Nanobody binding to a DUF6894 domain-containing protein from Sphingomonas

The binder covers a mixed surface on this protein from an unclassified Sphingomonas: a helix face with a glycine, a leucine and exposed glutamates, hydrophobic strand residues beside it, and a long, partly acidic loop. Every structure and every effect on binding described here is computed, not measured.

Target sequence: MPQYYFHIHNGSGLTPDEEGQDLPGPREAHAAALAGIRSLLAGEVDEGSLDLDGRLEITDALGEPVRTVPFAEAVAVTPPGRENR

Starting nanobody: QVQLVESGGGLVQAGDSLRLSCAASGRTSRVNLMGWFRQAPGKERERVASINLIFGRTDYADSVKGRFTISRDNAKRTLYLQMNTLKPEDTAVYYCAARESIDNVYWGQGTQVTVSS

This is the structural model for those sequences.
């Protein structure tokens, strides 16, 4: 199976994925990226913050880009209504 | 700012087990990788084990594979190293490390593990 690497870019900088994960193809890699982002954001929410300014970069075993997944793509956010302004 | 405090070290005999703990405090939600390192007198610090906190993947130095297990609790604030079948060559100061990014790594003060023959 091909190996994919999931690198995080956010306000803290770059967190490289040095181990990678064997997955059947790019669709499965994209699904894994979404799951990873959701896990990351859940941890932030547990500490009372949420920062969507970041991305996950998927690369293959040769280091070539496969896909960039912005954090905002992984979640749907419904802002509060304007009647309380 | 992340603070790390190791515990669980001590003096044991070869073949014994020990469990190290690393309590993390502060703003830990941006910590994406944690690990254990060790340094024996006169040697360079070496990585023992690591765990990716996002994807749950673990990695081990060849010298400890099959004997050591890294894990974390459900709150993701305590890191463990289960050390089985200890050998005198495992004698070292063991350090907990937490990484937010390639340029931002936090270290504990270390805990001594001594394995006698």
């Amino acid at each position: 199976m091909p190996q994919y690497y999931f690198h995080i870019h956010n306000g803290s900088g770059l967190t490289p994925d040095e181990e990678g994960q064997d997955l059947p193809g790019p669709r499965e890699a994209h699904a894994a990226a979404l799951a990873g982002i959701r896990s990351l954001l859940a941890g932030e929410v547990d500490e009372g913050s949420l920062d969507l300014d970041g991305r996950l970069e998927i690369t293959d075993a040769l280091g070539e880009p496969v896909r960039t997944v912005p954090f905002a793509e992984a979640v749907a956010v419904t802002p509060p209504g304007r009647e309380n302004r | 700012q992340v603070q790390l405090v190791e515990s669980g070290g001590g003096l044991v005999q070869a073949g014994d087990s020990l469990r190290l703990s690393c309590a993390a405090s502060g703003r830990t939600s941006r910590v994406n990788l944690m690990g254990w390192f060790r340094q024996a007198p006169g040697k360079e610090r070496e990585r023992v084990a690591s765990i990716n906190l996002i994807f749950g993947r673990t990695d081990y130095a060849d010298s400890v594979k099959g004997r050591f297990t890294i894990s974390r609790d459900n709150a993701k604030r305590t890191l463990y190293l289960q050390m089985n079948t200890l050998k005198p060559e495992d004698t070292a100061v063991y350090y907990c490390a937490a990484r937010e990014s390639i340029d931002n790594v936090y270290w504990g003060q270390g805990t001594q593990v001594t394995v006698s023959s």

Numbering is sequential along each chain and follows no antibody scheme. All changes are in the binder, and each candidate is built on the running best, initially the starting nanobody.

Candidate 1. In this binder, S to A at position 29 (CDR1) with I to V at position 54 (CDR2) boosts predicted binding. A29 gives up the serine's side-chain hydrogen bond to target E47, but keeps the backbone one and still rests against E44 and E47. V54 stays on target G36 and L40 while leaving I8, which binder N32 now reaches. Smaller side chains may let the loops settle better, though neither change can be credited alone. Both are carried forward.

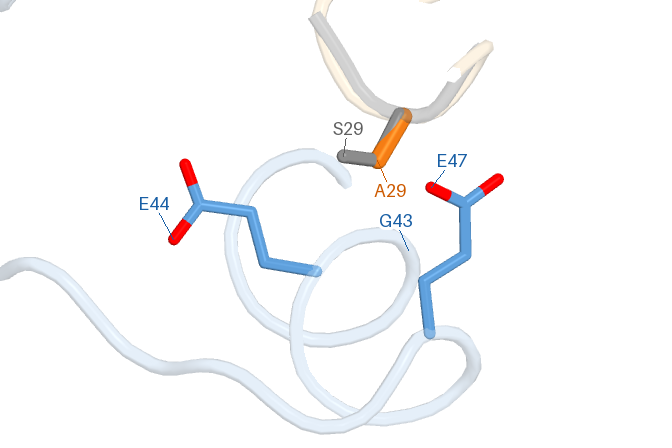
S to A at binder position 29 beside target G43, E44 and E47, with the old side chain gray, the new one orange and target residues blue. Throughout, dashed lines are the polar contacts of just the one model drawn; the text goes by what most predictions agree on, which may be fewer bonds.

Candidate 2. With R to S at position 27 (CDR1) and L to F at position 53 (CDR2), the predicted association seems to deteriorate sharply. Before and after, position 27 only grazes target E47 and position 53 only grazes S39, so their own contacts explain little. Elsewhere, binder N32 leaves target I8 and binder R57 loses its hydrogen bond to the G20 backbone, suggesting an indirect disturbance.

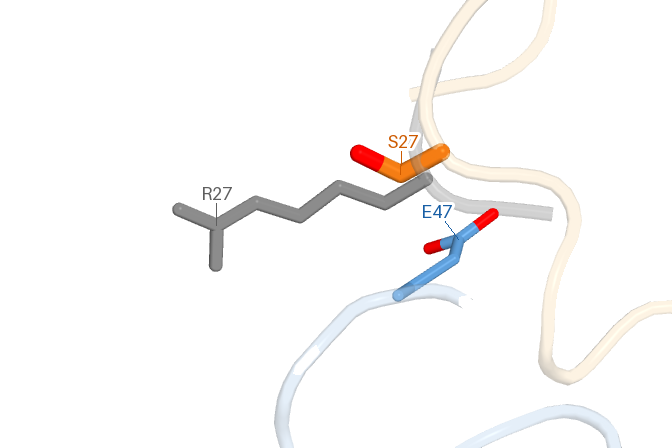
R to S at binder position 27, near target E47.

Candidate 3. Modelled binding after F to I at position 55 and D to Q at position 59, both in CDR2, deteriorates greatly. The complex cannot be placed reliably, so the new contacts are unknown. F55 normally lies against target F6 and G36, where the absence of a glycine side chain leaves room for a flat ring. Branched isoleucine may fit poorly there. Removing the charge of D59, close to target E19, should ease repulsion, but does not rescue the pair.

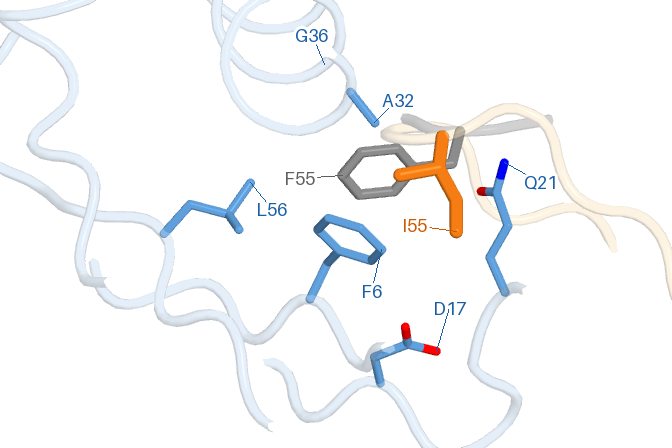
F to I at binder position 55, with target F6, A32, G36 and L56.

Candidate 4. If the binder is given R to L at position 99 and I to Y at position 102, both in CDR3, it is predicted to bind worse. R99 skims target T15, P16 and E18, whereas L99 makes no lasting contact. Y102 keeps the backbone hydrogen bond to target L14 and the contact with P16, and adds a hydrogen bond to E18. Binder V54 and S101 also gain contacts, while R30 loses its bond to target S12. The loss of positive charge near E18 may outweigh the gains.

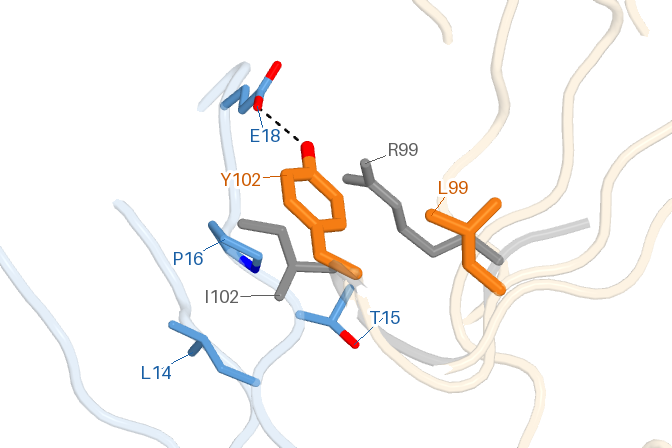
I to Y at binder position 102 and R to L at position 99, with target L14, T15, P16 and E18.

Candidate 5. Once N to D at position 32 (CDR1) and I to R at position 102 are made, binding is expected to fall far below the running best. D32 still touches target T15, but loses the hydrogen bond to it and the contact with I8. R102 stays against target P16 without the backbone bond to L14. A carboxylate is probably ill suited to the hydrophobic area around I8, and the slip in CDR3 may add to the cost.

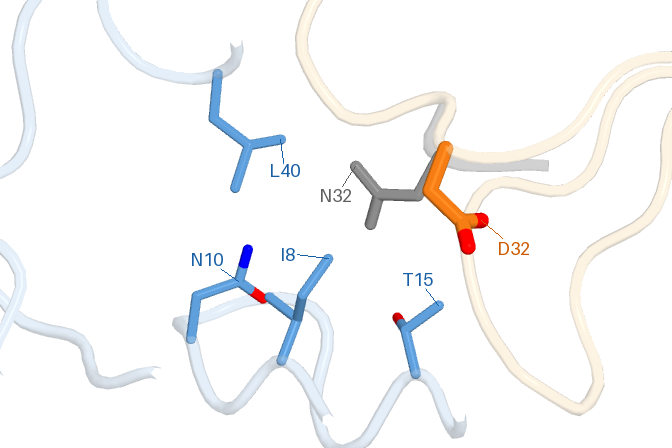
N to D at binder position 32, with target I8, N10, T15 and L40.

Candidate 6. In this binder, A to P at position 29 with F to E at position 55 greatly reduces predicted binding. No dependable arrangement of the complex emerges. Proline lacks the amide hydrogen that probably supplies the backbone bond from A29 to target E47, and glutamate would put a charge where the ring meets target F6 and G36. Either could be enough.

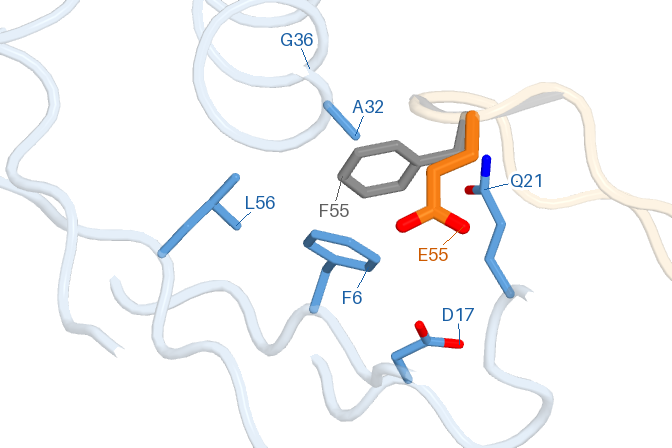
F to E at binder position 55, laid onto the earlier design's pose, with target F6, A32, G36 and L56.

Candidate 7. With F to N at position 55 and R to K at position 99, the modelled association seems to weaken severely. The binder's placement is again uncertain. Lysine preserves the charge at a peripheral position, so the likelier cause is the small, polar asparagine, which cannot cover target F6 and G36 as a ring does.

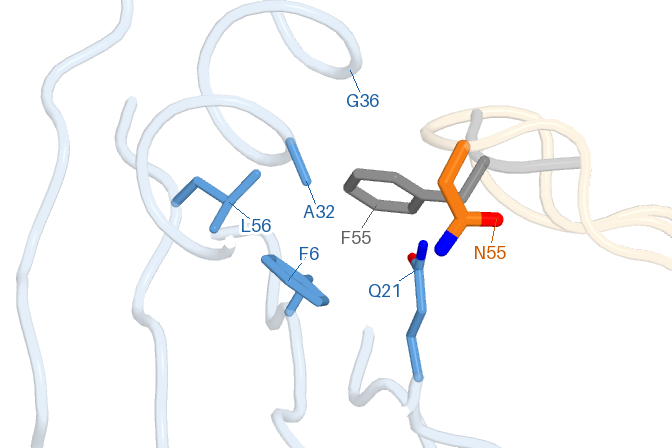
F to N at binder position 55, with target F6, A32, G36 and L56.

Candidate 8. Predicted binding after R to Q at position 30 (CDR1) and S to L at position 101 (CDR3) deteriorates markedly. The model offers no trustworthy position for the binder. R30 forms salt bridges with target E44 and D51 and a hydrogen bond to S12, and neutral glutamine cannot replace the charge pairing. S101 bonds to the target S12 backbone and sits against G13, where leucine may be too bulky.

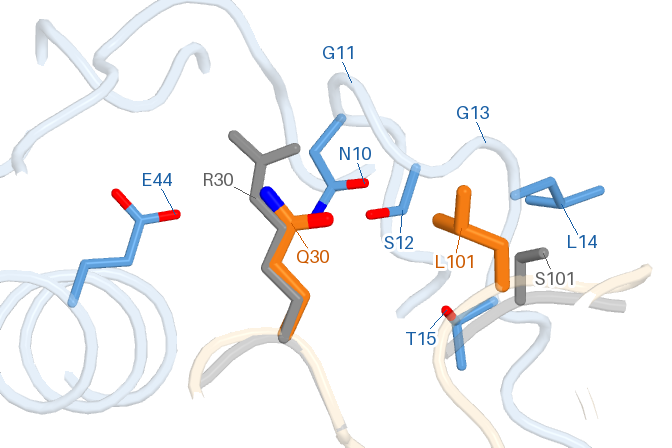
R to Q at binder position 30 and S to L at position 101, laid onto the earlier design's pose, with target S12, G13 and E44.

Candidate 9. Given R to S at position 57 (CDR2) and R to K at position 99, the binder is likely to bind worse, according to the prediction. R57 reaches along the target loop, making a salt bridge with D17 and hydrogen bonds to Q21 and the G20 backbone. The short S57 touches only E19, and K99 has no stable contact. The lost arginine network is the most plausible cause. That the complex still forms with K99 also points toward N55 in candidate 7.

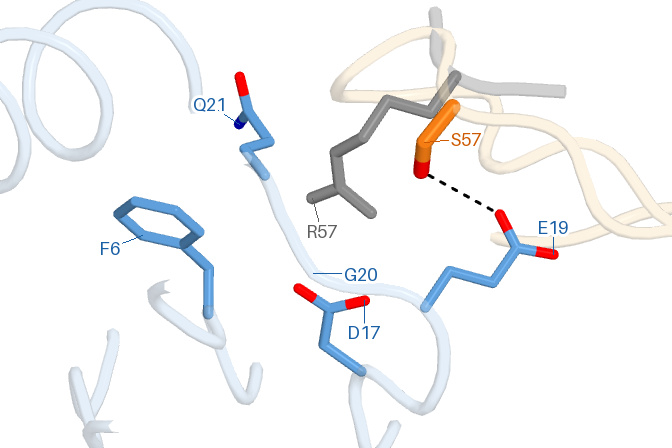
R to S at binder position 57, with target D17, E19, G20 and Q21.

Candidate 10. Once G to Y at position 26 (CDR1) and R to Y at position 57 are introduced, binding is expected to drop well below the running best. Y57 lies along target D17, E19, G20 and Q21 and hydrogen bonds to D17 and Q21, but cannot form a salt bridge. Coverage seems no substitute for charge here. Y26 loses the glycine's faint contact with target E47 and may strain CDR1, where N32 leaves target I8.

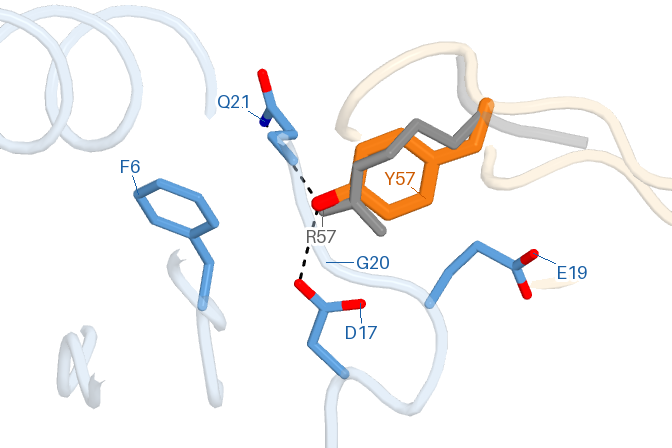
R to Y at binder position 57, with target D17, E19, G20 and Q21.

Candidate 11. In this binder, R to S at position 27 with R to V at position 30 sharply reduces predicted binding. V30 merely touches target E44, without the salt bridges or the S12 bond, and S27 drifts from E47. Binder T28 also loses its hydrogen bonds to E47, and new CDR2 contacts do not compensate. Removing both positive charges probably loosens CDR1 from this acidic patch.

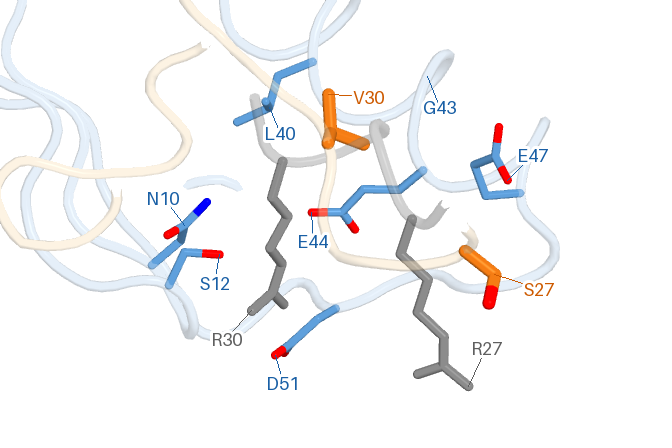
R to V at binder position 30 and R to S at position 27, with target S12, E44, E47 and D51.

Candidate 12. With A to R at position 29 and F to L at position 55, the predicted association seems to deteriorate steeply. The complex is too uncertain for its contacts to be read. Arginine might seem suited to target E44 and E47, but may not fit where alanine sits close against them. Leucine stays hydrophobic, yet offers target F6 and G36 no aromatic face.

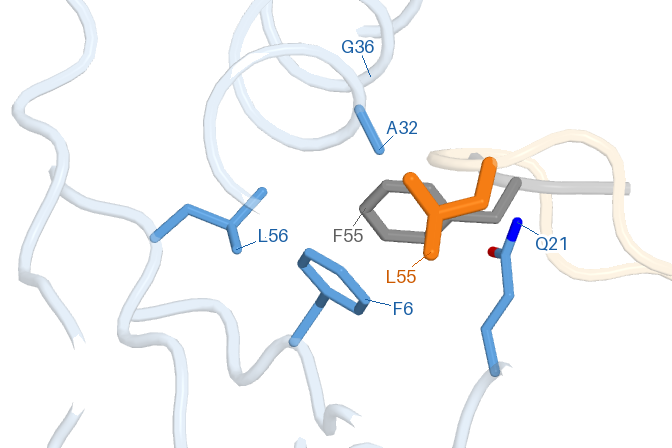
F to L at binder position 55, with target F6, A32, G36 and L56.

Candidate 13. Computed binding after T to I at position 28 (CDR1) and V to Y at position 54 falls heavily. I28 keeps the backbone bond to target E47 but has no hydroxyl for the side-chain one. Y54 retains target L40 and trades G36 for I8, which binder N32 no longer touches. The ring may crowd a space better suited to a compact residue.

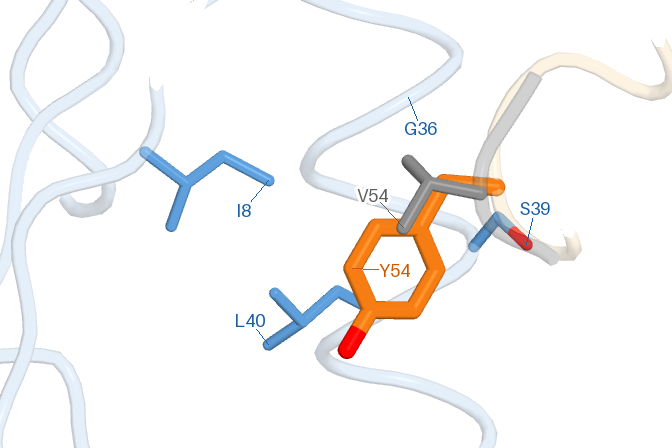
V to Y at binder position 54, with target I8, G36, S39 and L40.

Candidate 14. If the binder is given R to F at position 30 and L to I at position 53, it is predicted to bind far worse. F30 leans on target E44 but forms neither the salt bridges nor the S12 bond, while I53 brushes S39 much as leucine does. Polar, small hydrophobic and aromatic replacements for R30 all accompany large losses, which suggests that its charge matters.

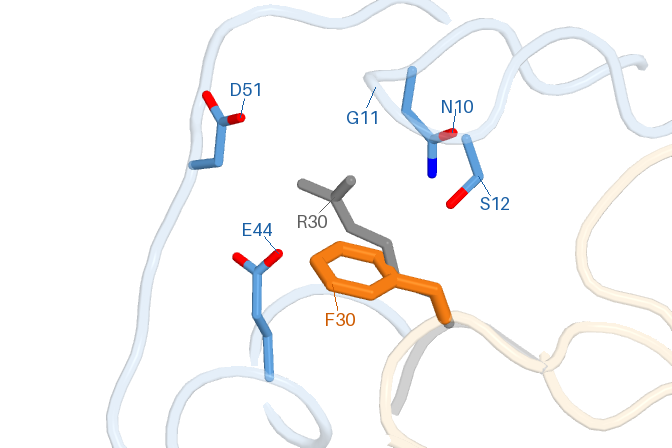
R to F at binder position 30, with target N10, S12, E44 and D51.

Candidate 15. Once N to Y at position 32 and L to I at position 33 (CDR1) are made, binding is expected to increase relative to the running best. Y32 keeps target I8 and T15, extends to L40, and hydrogen bonds to N10 in place of T15. I33 meets T15, where leucine has no steady contact. The ring plausibly fills hydrophobic space while its hydroxyl finds a polar partner, although the two changes are not separated. Binder R30 loses its S12 bond, so that bond appears dispensable. Both changes are carried forward.

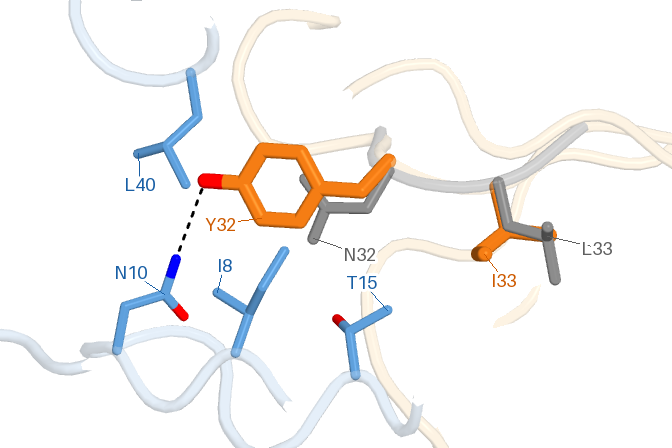
N to Y at binder position 32 and L to I at position 33, with target I8, N10, T15 and L40.

Candidate 16. In this binder, F to L at position 55 with D to N at position 59 reduces predicted binding. In the running best, F55 touches target F6, G36 and L56, while L55 reaches only F6. N59 replaces the like-charge approach to target E19 with a hydrogen bond, which looks favorable, so the poorer fit at 55 is the likelier cause. The loss is milder than in candidate 12, but both the accompanying change and the parent design differ.

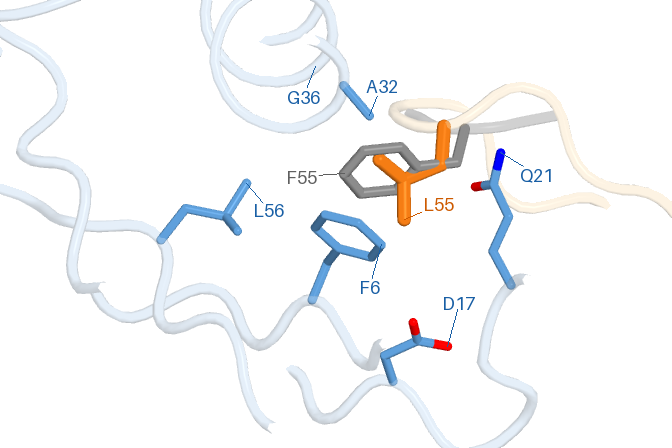
F to L at binder position 55, with target F6, A32, G36 and L56.

Candidate 17. With R to K at position 27 and I to V at position 33, the predicted association seems to hold. K27 keeps the positive charge and a glancing contact with target E47, though not with S49. V33 only just reaches target T15. Both positions appear to tolerate conservative swaps, but the running best stays unchanged.

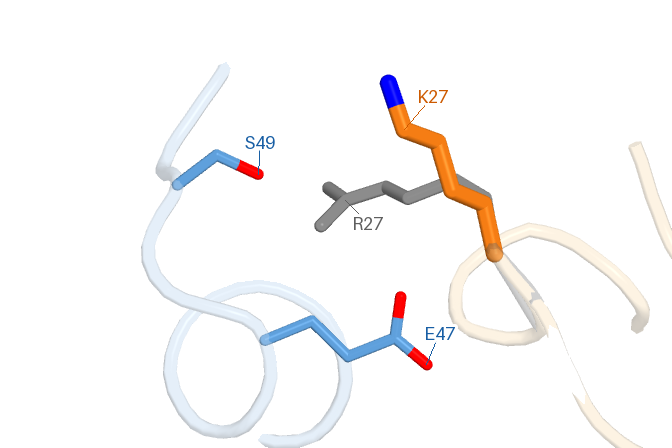
R to K at binder position 27, near target E47 and S49.

The best design overall is candidate 15, which carries A29, Y32, I33 and V54. It is predicted to bind far better than the starting nanobody, with a confidently modelled interface.

Final sequence: QVQLVESGGGLVQAGDSLRLSCAASGRTARVYIMGWFRQAPGKERERVASINLVFGRTDYADSVKGRFTISRDNAKRTLYLQMNTLKPEDTAVYYCAARESIDNVYWGQGTQVTVSS

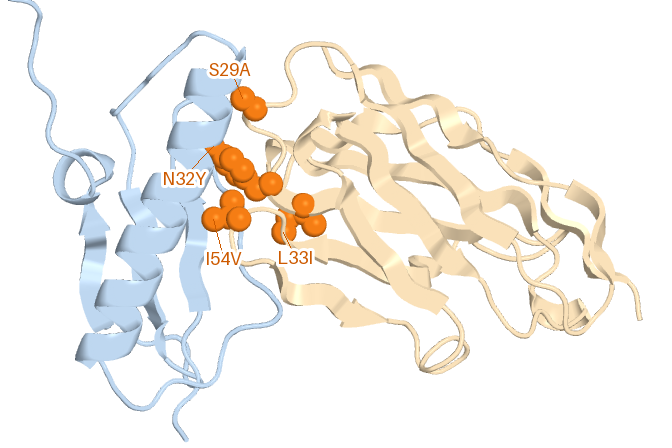
The whole final complex, with the target pale blue, the binder pale orange and side chains that differ from the start as orange spheres.

Because changes come in pairs, preferences at single positions are inferences. On the target's hydrophobic area, the predictions favor F at binder position 55 against F6, G36 and L56, a compact residue such as V at 54, and Y at 32 spanning I8, T15 and L40 while bonding to N10. Around it they favor positive charge: R30 for target E44 and D51, and R57 for D17. Target E47 is best met by the binder's T28 hydroxyl, a small residue at 29 with its backbone bond intact, and the untested salt bridge from R77. In CDR3, they favor a small polar residue at 101 and I102 with its backbone bond to target L14.

The predictions argue against replacing the ring at binder position 55, removing the charge at 30 or 57, putting an acid at 32, or adding bulk at 29, 54 or 101. Even marginal positions such as 26, 27, 53 and 99 call for care, and extra contacts alone do not ensure better predicted binding.